Fitting a nanobody to a DUF2493 protein

How can a nanobody grip a surface that mixes oily side chains, charges and exposed backbone? That is the problem posed by this site on a DUF2493 domain-containing protein from Eubacteriales, where a helix, strands and loops lie close together. Every structure and outcome here is an unverified prediction from a structural model, not a measurement.

Target: MQKKRREKAVKLAIVGSRTMGEEFYELLEKNVPNGVTTILSGGAKGADSLARRVAQERKIPLEEILPNYKIFGKMAPIVRNREIVQKADLVLCLWDGASPGTRNVIALCMELNKPFQLLEPEL

Starting nanobody: QVQLQESGGGLVQPGGSLRLSCAASGSISSFNMMGWYRQAPGKQRELVAAIVGRSFLAYADSVKGRFTISRDNAKNTVYLQMNSLKPEDTAVYYCTAQRRSEIRTYWGQGTQVTVSS

The predicted pose of the binder on its target:
Amino acid sequence: MQKKRREKAVKLAIVGSRTMGEEFYELLEKNVPNGVTTILSGGAKGADSLARRVAQERKIPLEEILPNYKIFGKMAPIVRNREIVQKADLVLCLWDGASPGTRNVIALCMELNKPFQLLEPEL
Amino acid sequence: QVQLQESGGGLVQPGGSLRLSCAASGSISSFNMMGWYRQAPGKQRELVAAIVGRSFLAYADSVKGRFTISRDNAKNTVYLQMNSLKPEDTAVYYCTAQRRSEIRTYWGQGTQVTVSS
């Protein structure tokens, strides 16, 4: 139980395709729910850069969870994605409809019964 | 605005089959996800099956090999074929959908599936 005992920590993961450039910022930002206390992201380009901008402009703490290639080698992105999904209360996916990394996150959300929302803009 | 209407639920013996249908009020080609969730008494709602993006079909582990999701764009309908039904499949089944570029999730009213001797 915390000060402001009535406020809950709400961790929002923002994930998505590397192809999601700045033109999608408005779409993403207007869909970020109120009450988010931490934004989680993978620290990459595209949607992860948009997540950084959302966190900066809304003044929400950002936690970037980077792949650990030294420990996990080529599996590092998959292990990192699982950590993101496990930590999140909600996952917001900005997906180009094709990228395998974002598809992996969506599948993890389903496997782990994690609430998620999918944004798939037309490109 | 999207309206979803489920049908096809009912009472069935273990080992039997049912086919659920979900008719949408708009073109289902505009959706980036359509699927089925279920909720049993005292349990949280869980994903059963979904069509995600252009071609990704996702299934819960508990239903793989028994359930098949499909869609018919001409009829604006998504189907869930449920074979080899077990008592633990007893639940209210909800159709759900999201449109492209929209976070809002639309839900049907639910249809009861009961698997019992």
């Amino acid at each position: 139980m915390q000060k402001k005992r009535r406020e809950k920590a709400v961790k929002l993961a923002i994930v998505g395709s590397r192809t999601m450039g700045e033109e999608f910022y408005e779409l993403l930002e207007k869909n970020v729910p109120n009450g988010v206390t931490t934004i989680l992201s993978g620290g990459a380009k595209g949607a992860d850069s948009l997540a950084r901008r959302v966190a900066q402009e809304r003044k929400i703490p950002l936690e970037e969870i980077l792949p650990n290639y030294k420990i996990f080698g080529k599996m590092a992105p998959i292990v990192r994605n699982r950590e993101i999904v496990q930590k999140a209360d909600l996952v917001l996916c900005l997906w180009d409809g094709a990228s395998p990394g974002t598809r992996n996150v969506i599948a993890l959300c389903m496997e782990l019964n994690k609430p998620f929302q999918l944004l798939e803009p037309e490109l | 605005q999207v309206q979803l209407q489920e049908s096809g639920g009912g009472l069935v013996q273990p080992g039997g089959s049912l086919r659920l249908s979900c008719a949408a009020s708009g073109s289902i080609s505009s959706f980036n996800m359509m699927g089925w969730y279920r909720q049993a008494p005292g349990k949280q709602r869980e994903l059963v099956a979904a069509i995600v993006g252009r071609s990704f079909l996702a299934y819960a582990d508990s239903v793989k090999g028994r359930f098949t999701i499909s869609r018919d764009n001409a009829k604006n309908t998504v189907y869930l074929q449920m074979n080899s039904l077990k008592p633990e499949d007893t639940a209210v089944y909800y159709c759900t959908a999201q449109r492209r570029s929209e976070i809002r999730t639309y839900w049907g009213q639910g249809t009861q599936v009961t698997v019992s001797s």

Numbering runs sequentially along each chain, not by an antibody scheme. Every change is made to the binder's running best, initially the starting sequence.

What is the net effect on binding of R54→K? A predicted loss. Binder R54, in CDR2, only grazes target E120, yet the lysine variant has no reliable pose. Both residues are positive, so charge alone cannot explain the loss.

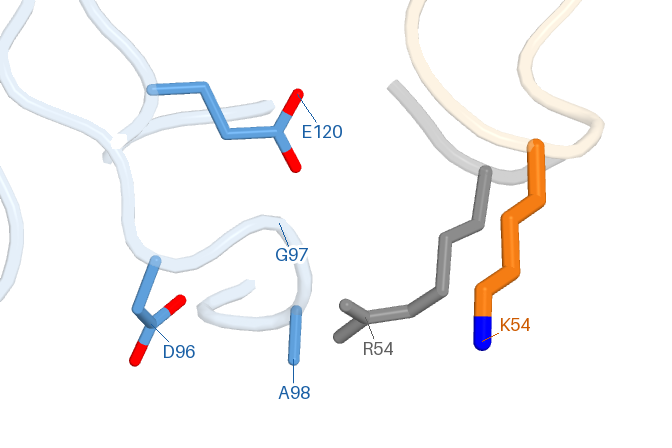
R54→K near target D96, G97 and E120, with the old side chain gray, the new one orange and target residues blue. These views use one predicted model apiece and draw its polar contacts as dashes; the description keeps to bonds found in a majority of the models.

Is the combination of N32→Y, G53→Y, R100→H and E102→I harmful or helpful? Very harmful, the model suggests. Binder N32, in CDR1, hydrogen-bonds to the backbone of target L118, and R100, in CDR3, forms a salt bridge with target E122. Both are replaced and the variant cannot be placed confidently, though no single change can be blamed.

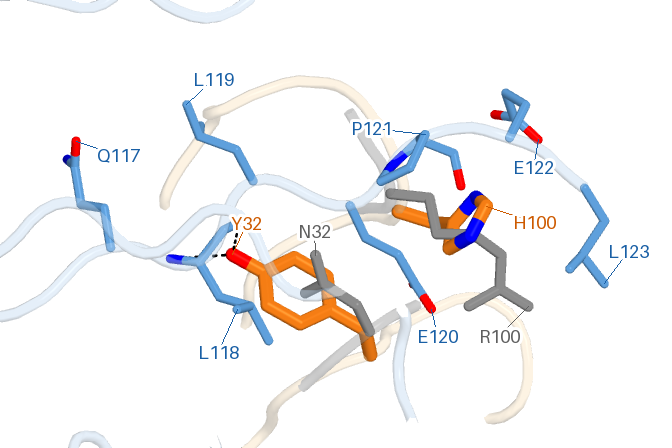
R100→H and N32→Y near target L118, E120 and E122.

Is the F56→W variant worse at binding than the running best? No, it is predicted to be better, and is kept. In CDR2, phenylalanine rests against R103, I106 and A107 of the target helix. Tryptophan holds these and also reaches target W95 and M110, so its larger ring probably covers more of this mostly nonpolar patch.

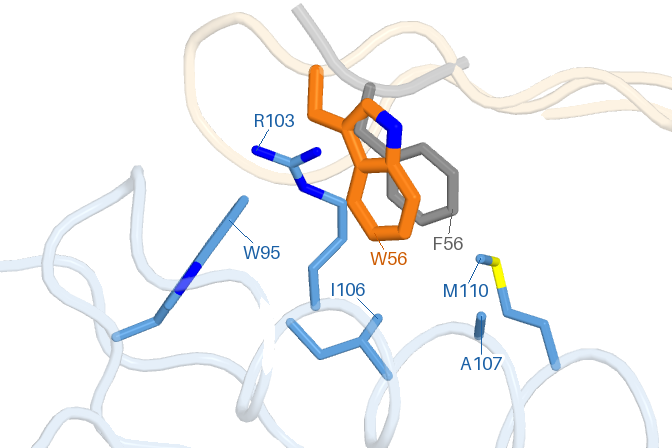
F56→W against target W95, R103, I106, A107 and M110.

Is binding better after N32→F, W56→D, R100→Y and E102→R, or not? Not. It is predicted to be far worse, with no trustworthy pose. Trading the binder's well-packed tryptophan for a small, charged aspartate is a plausible cause, but the other changes may share the blame.

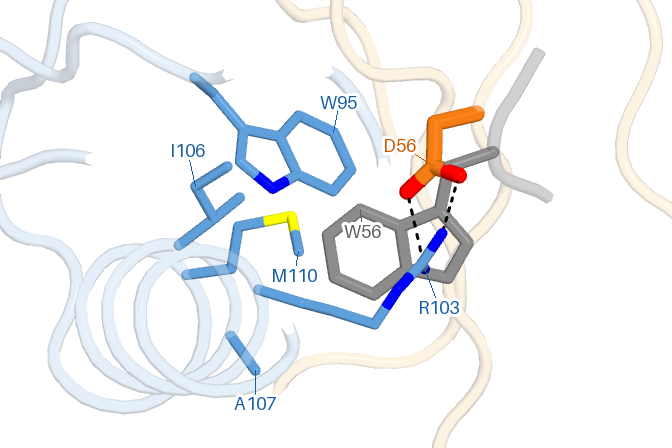
W56→D near target W95, R103, I106, A107 and M110.

What does A58→N do to binding overall? It brings a computed gain and is carried forward. In CDR2, alanine hardly reaches target M110, whereas asparagine lies against it. Binder A50 also meets that methionine as W56 lets go of it. A modestly longer side chain seems to fit the helix better.

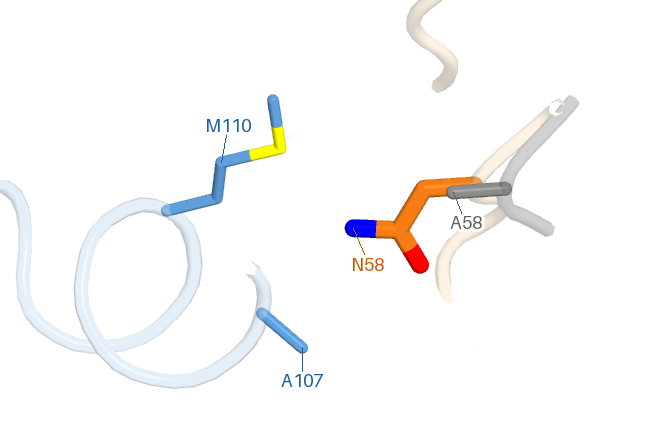
A58→N beside target A107 and M110.

Does V52→Y harm or help? It harms predicted binding greatly. This CDR2 valine nestles against target I106 and M110, while the tyrosine variant has no dependable pose. The space is probably too tight for the ring.

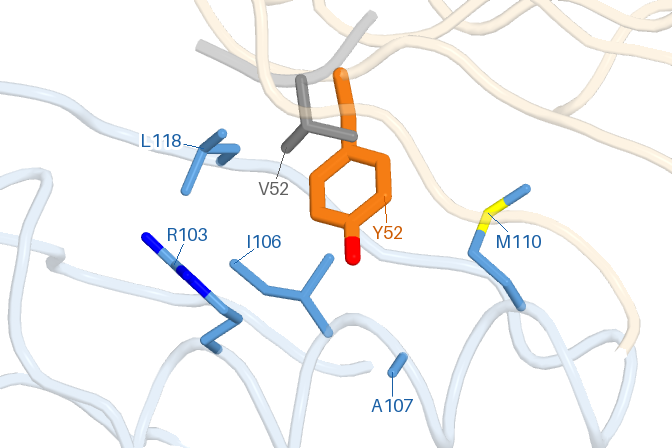
V52→Y near target I106, M110 and L118.

Does the E102→A variant bind worse than the running best? No, they are comparable in the model, so the running best stands. The CDR3 glutamate only brushes target Q117. Alanine makes a backbone hydrogen bond to it, and binder I103 picks up target N31, without a net benefit.

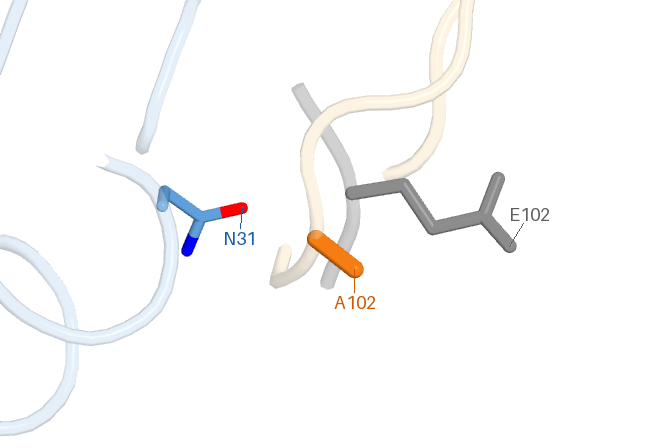
E102→A with target N31, the old binder laid onto the new pose.

Is binding better after N32→S and S101→G, or not? Better, yes, by prediction, and both are kept. Binder S32 still touches target L118 but loses the hydrogen bond to its backbone. Binder position 101, previously without a steady partner, now bonds through its backbone to target Q117, and I103 shifts from target P33 to P115. Glycine may let CDR3 settle closer, though neither change is tested alone.

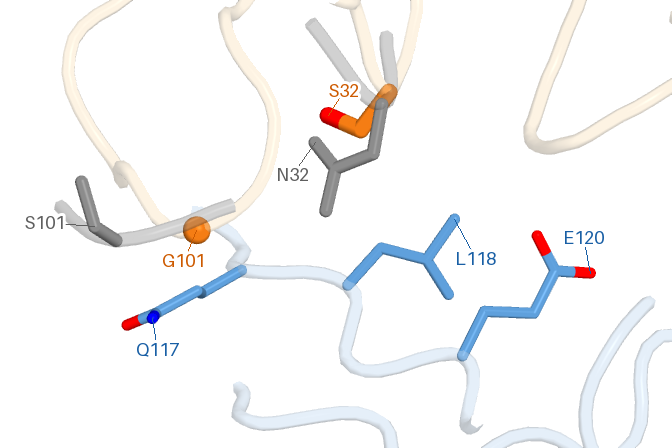
N32→S and S101→G near target Q117, L118 and E120.

What is the net effect of V52→R with R54→K? A large predicted loss. Binder R52 gives up valine's contact with target M110, instead meeting target W95 and forming a salt bridge with E120, while K54 finds no steady partner. The new charge pair evidently cannot compensate, but because R54→K also hurts alone, the blame is hard to divide.

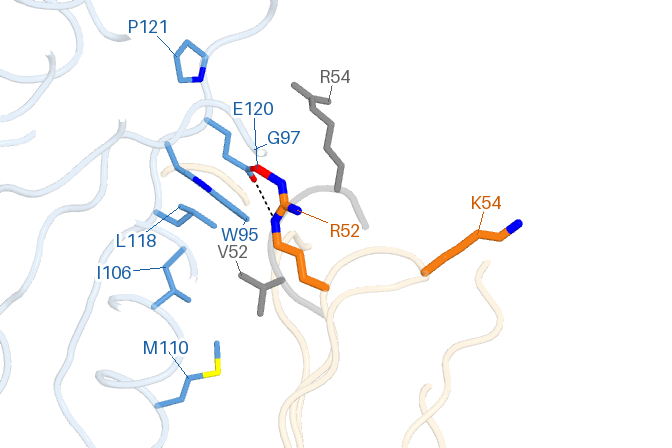
V52→R and R54→K near target W95, M110 and E120.

Is Q98→R harmful or helpful? Harmful, according to the model. Both side chains at this CDR3 position hydrogen-bond to the backbone of target F116, and arginine also packs against that residue. Binder I103 loses target P115, but the contacts do not clearly explain the loss.

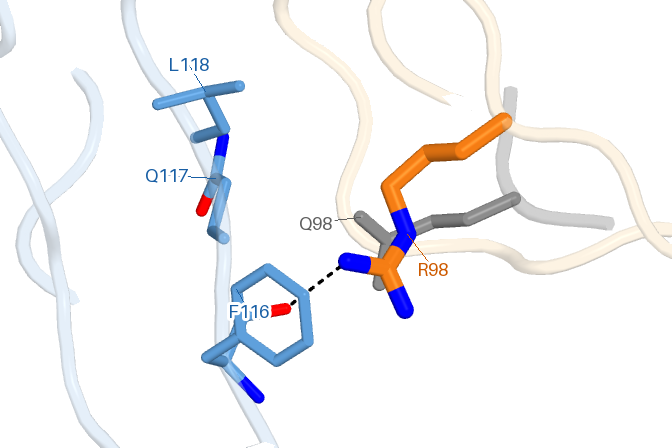
Q98→R beside target F116, Q117 and L118.

Is the variant with S55→G, Q98→R, E102→A and T105→N worse than the running best? No, its computed binding is better, and all four changes are carried forward. Binder R98 again lies against target F116, A102 remains marginal, and positions 55 and 105 have no steady contact before or after. Touches on target M110, P115 and L118 are even lost. Earlier, Q98→R alone hurt and E102→A was neutral, so loop shape or the combination may matter; the contacts do not say.

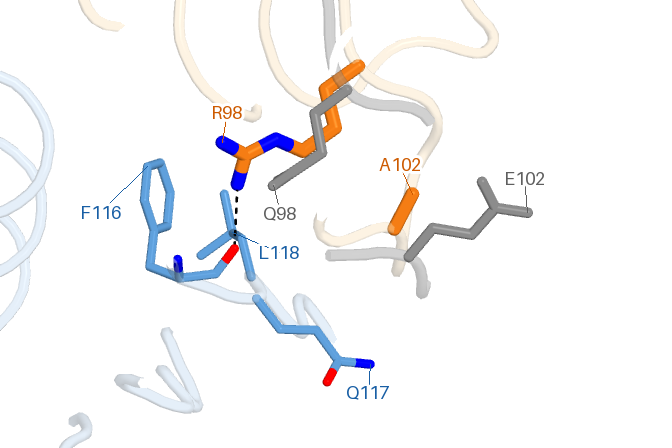
Q98→R and E102→A beside target F116, Q117 and L118.

Does binding improve after A50→N and R100→Y, or not? It does not; the prediction is far worse, with no reliable pose. Binder A50 sits at the edge of target M110, and R100 now forms a salt bridge with target E120. Crowding the former or losing the latter could be responsible.

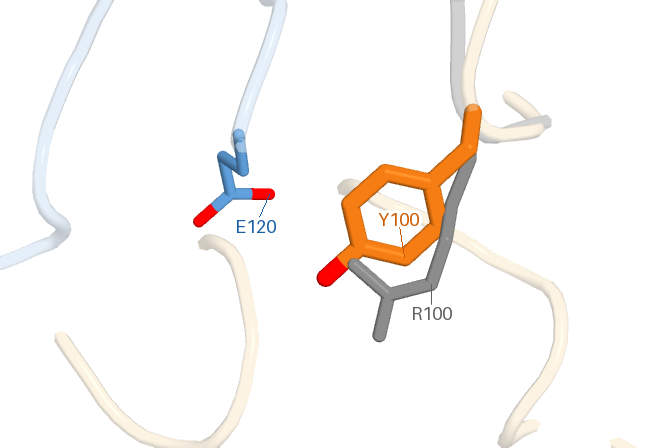
R100→Y near target E120, the variant laid onto the earlier design's pose.

What is the net effect on binding of N58→Y? A modelled loss. Asparagine by now rests on target A107. Tyrosine adds target M110 and E111, hydrogen-bonding to the latter, and binder Y37 bonds to the backbone of target M110. However, binder R45 loses its backbone hydrogen bond to target N113. The ring may nudge the framework into a less favorable position.

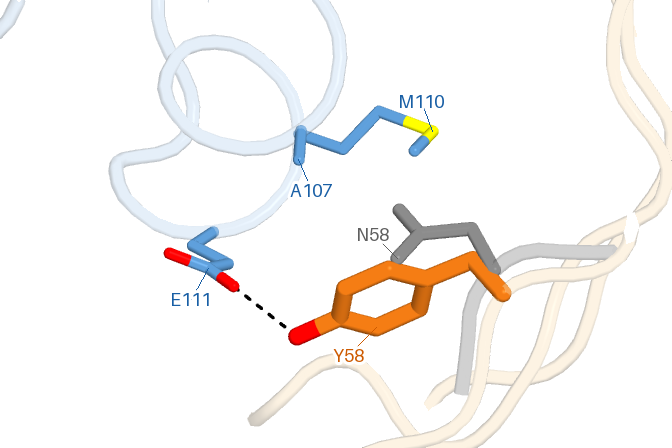
N58→Y against target A107, M110 and E111.

Are R54→S and W56→Y together harmful or helpful? Harmful to predicted binding. Binder R54 now hydrogen-bonds to the backbone of target D96 and P121, and serine makes no lasting contact. Tyrosine retains target R103 but gives up W95, I106 and A107. Either loss could account for the result.

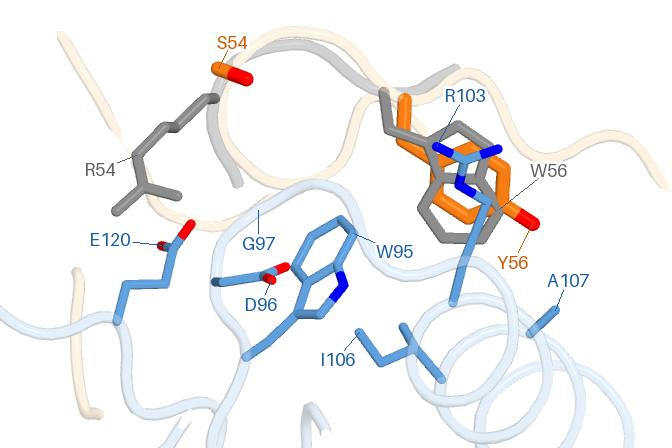
W56→Y and R54→S near target W95, D96, R103, I106 and A107.

Is the G53→R variant worse at binding than the running best? Yes, worse in the model. This CDR2 glycine just skims target L118 and E120, while arginine packs against E120 and forms a salt bridge with it. The contacts do not explain the loss; perhaps the loop needs glycine's flexibility or small size.

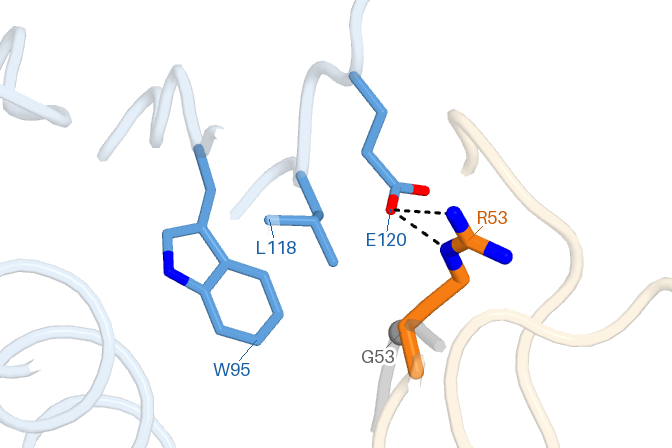
G53→R near target W95, L118 and E120.

Is binding better after R98→K and I103→T, or not? Not better; it is predicted to be about the same, and neither is kept. Lysine preserves arginine's contacts with target F116. Threonine keeps target L90 but loses Q117, which may be offset by gains elsewhere, including a salt bridge from binder R54 to target E120.

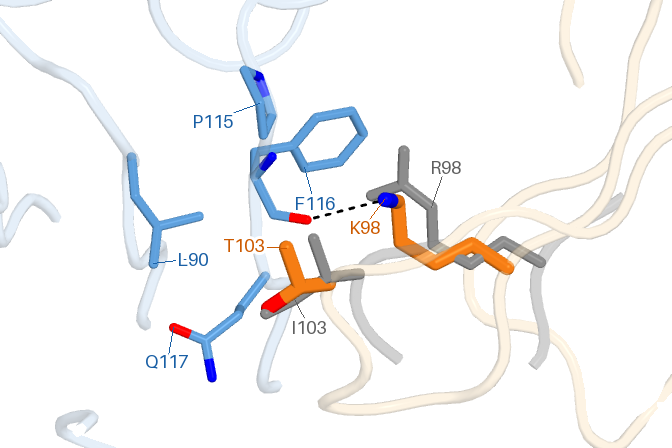
I103→T and R98→K near target L90, F116 and Q117.

The overall best carries N32→S, S55→G, F56→W, A58→N, Q98→R, S101→G, E102→A and T105→N. It has a confidently modelled interface and is predicted to bind far better than the start.

Final nanobody: QVQLQESGGGLVQPGGSLRLSCAASGSISSFSMMGWYRQAPGKQRELVAAIVGRGWLNYADSVKGRFTISRDNAKNTVYLQMNSLKPEDTAVYYCTARRRGAIRNYWGQGTQVTVSS

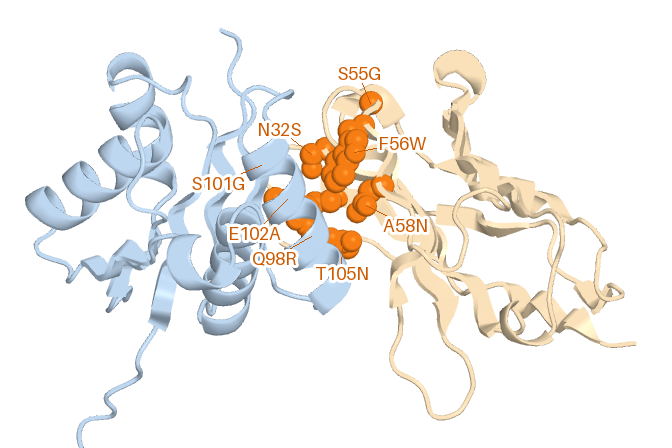
The whole final complex, with the target pale blue, the binder pale orange and side chains that differ from the start as orange spheres.

What, then, does this target want? The predictions favor nonpolar cover for its helix: tryptophan at binder position 56 against target W95, R103, I106 and A107, and binder M33, L47 and a compact V52 around target M110. At binder position 58, midsized asparagine does better than alanine or tyrosine.

Around that patch, they favor hydrogen bonds involving backbone: binder R54 to target D96 and P121, R45 to target N113, G101 to target Q117, and a long polar side chain at binder position 98 to target F116. Binder R100 pairs with target E120, and every variant replacing it fares far worse, though always alongside other changes.

The predictions argue against bulk at binder positions 52, 53 and 58, and against replacing R54, even with lysine. Nor do they reward every added contact, since variants with a new salt bridge to target E120 from binder position 52 or 53 still fare worse.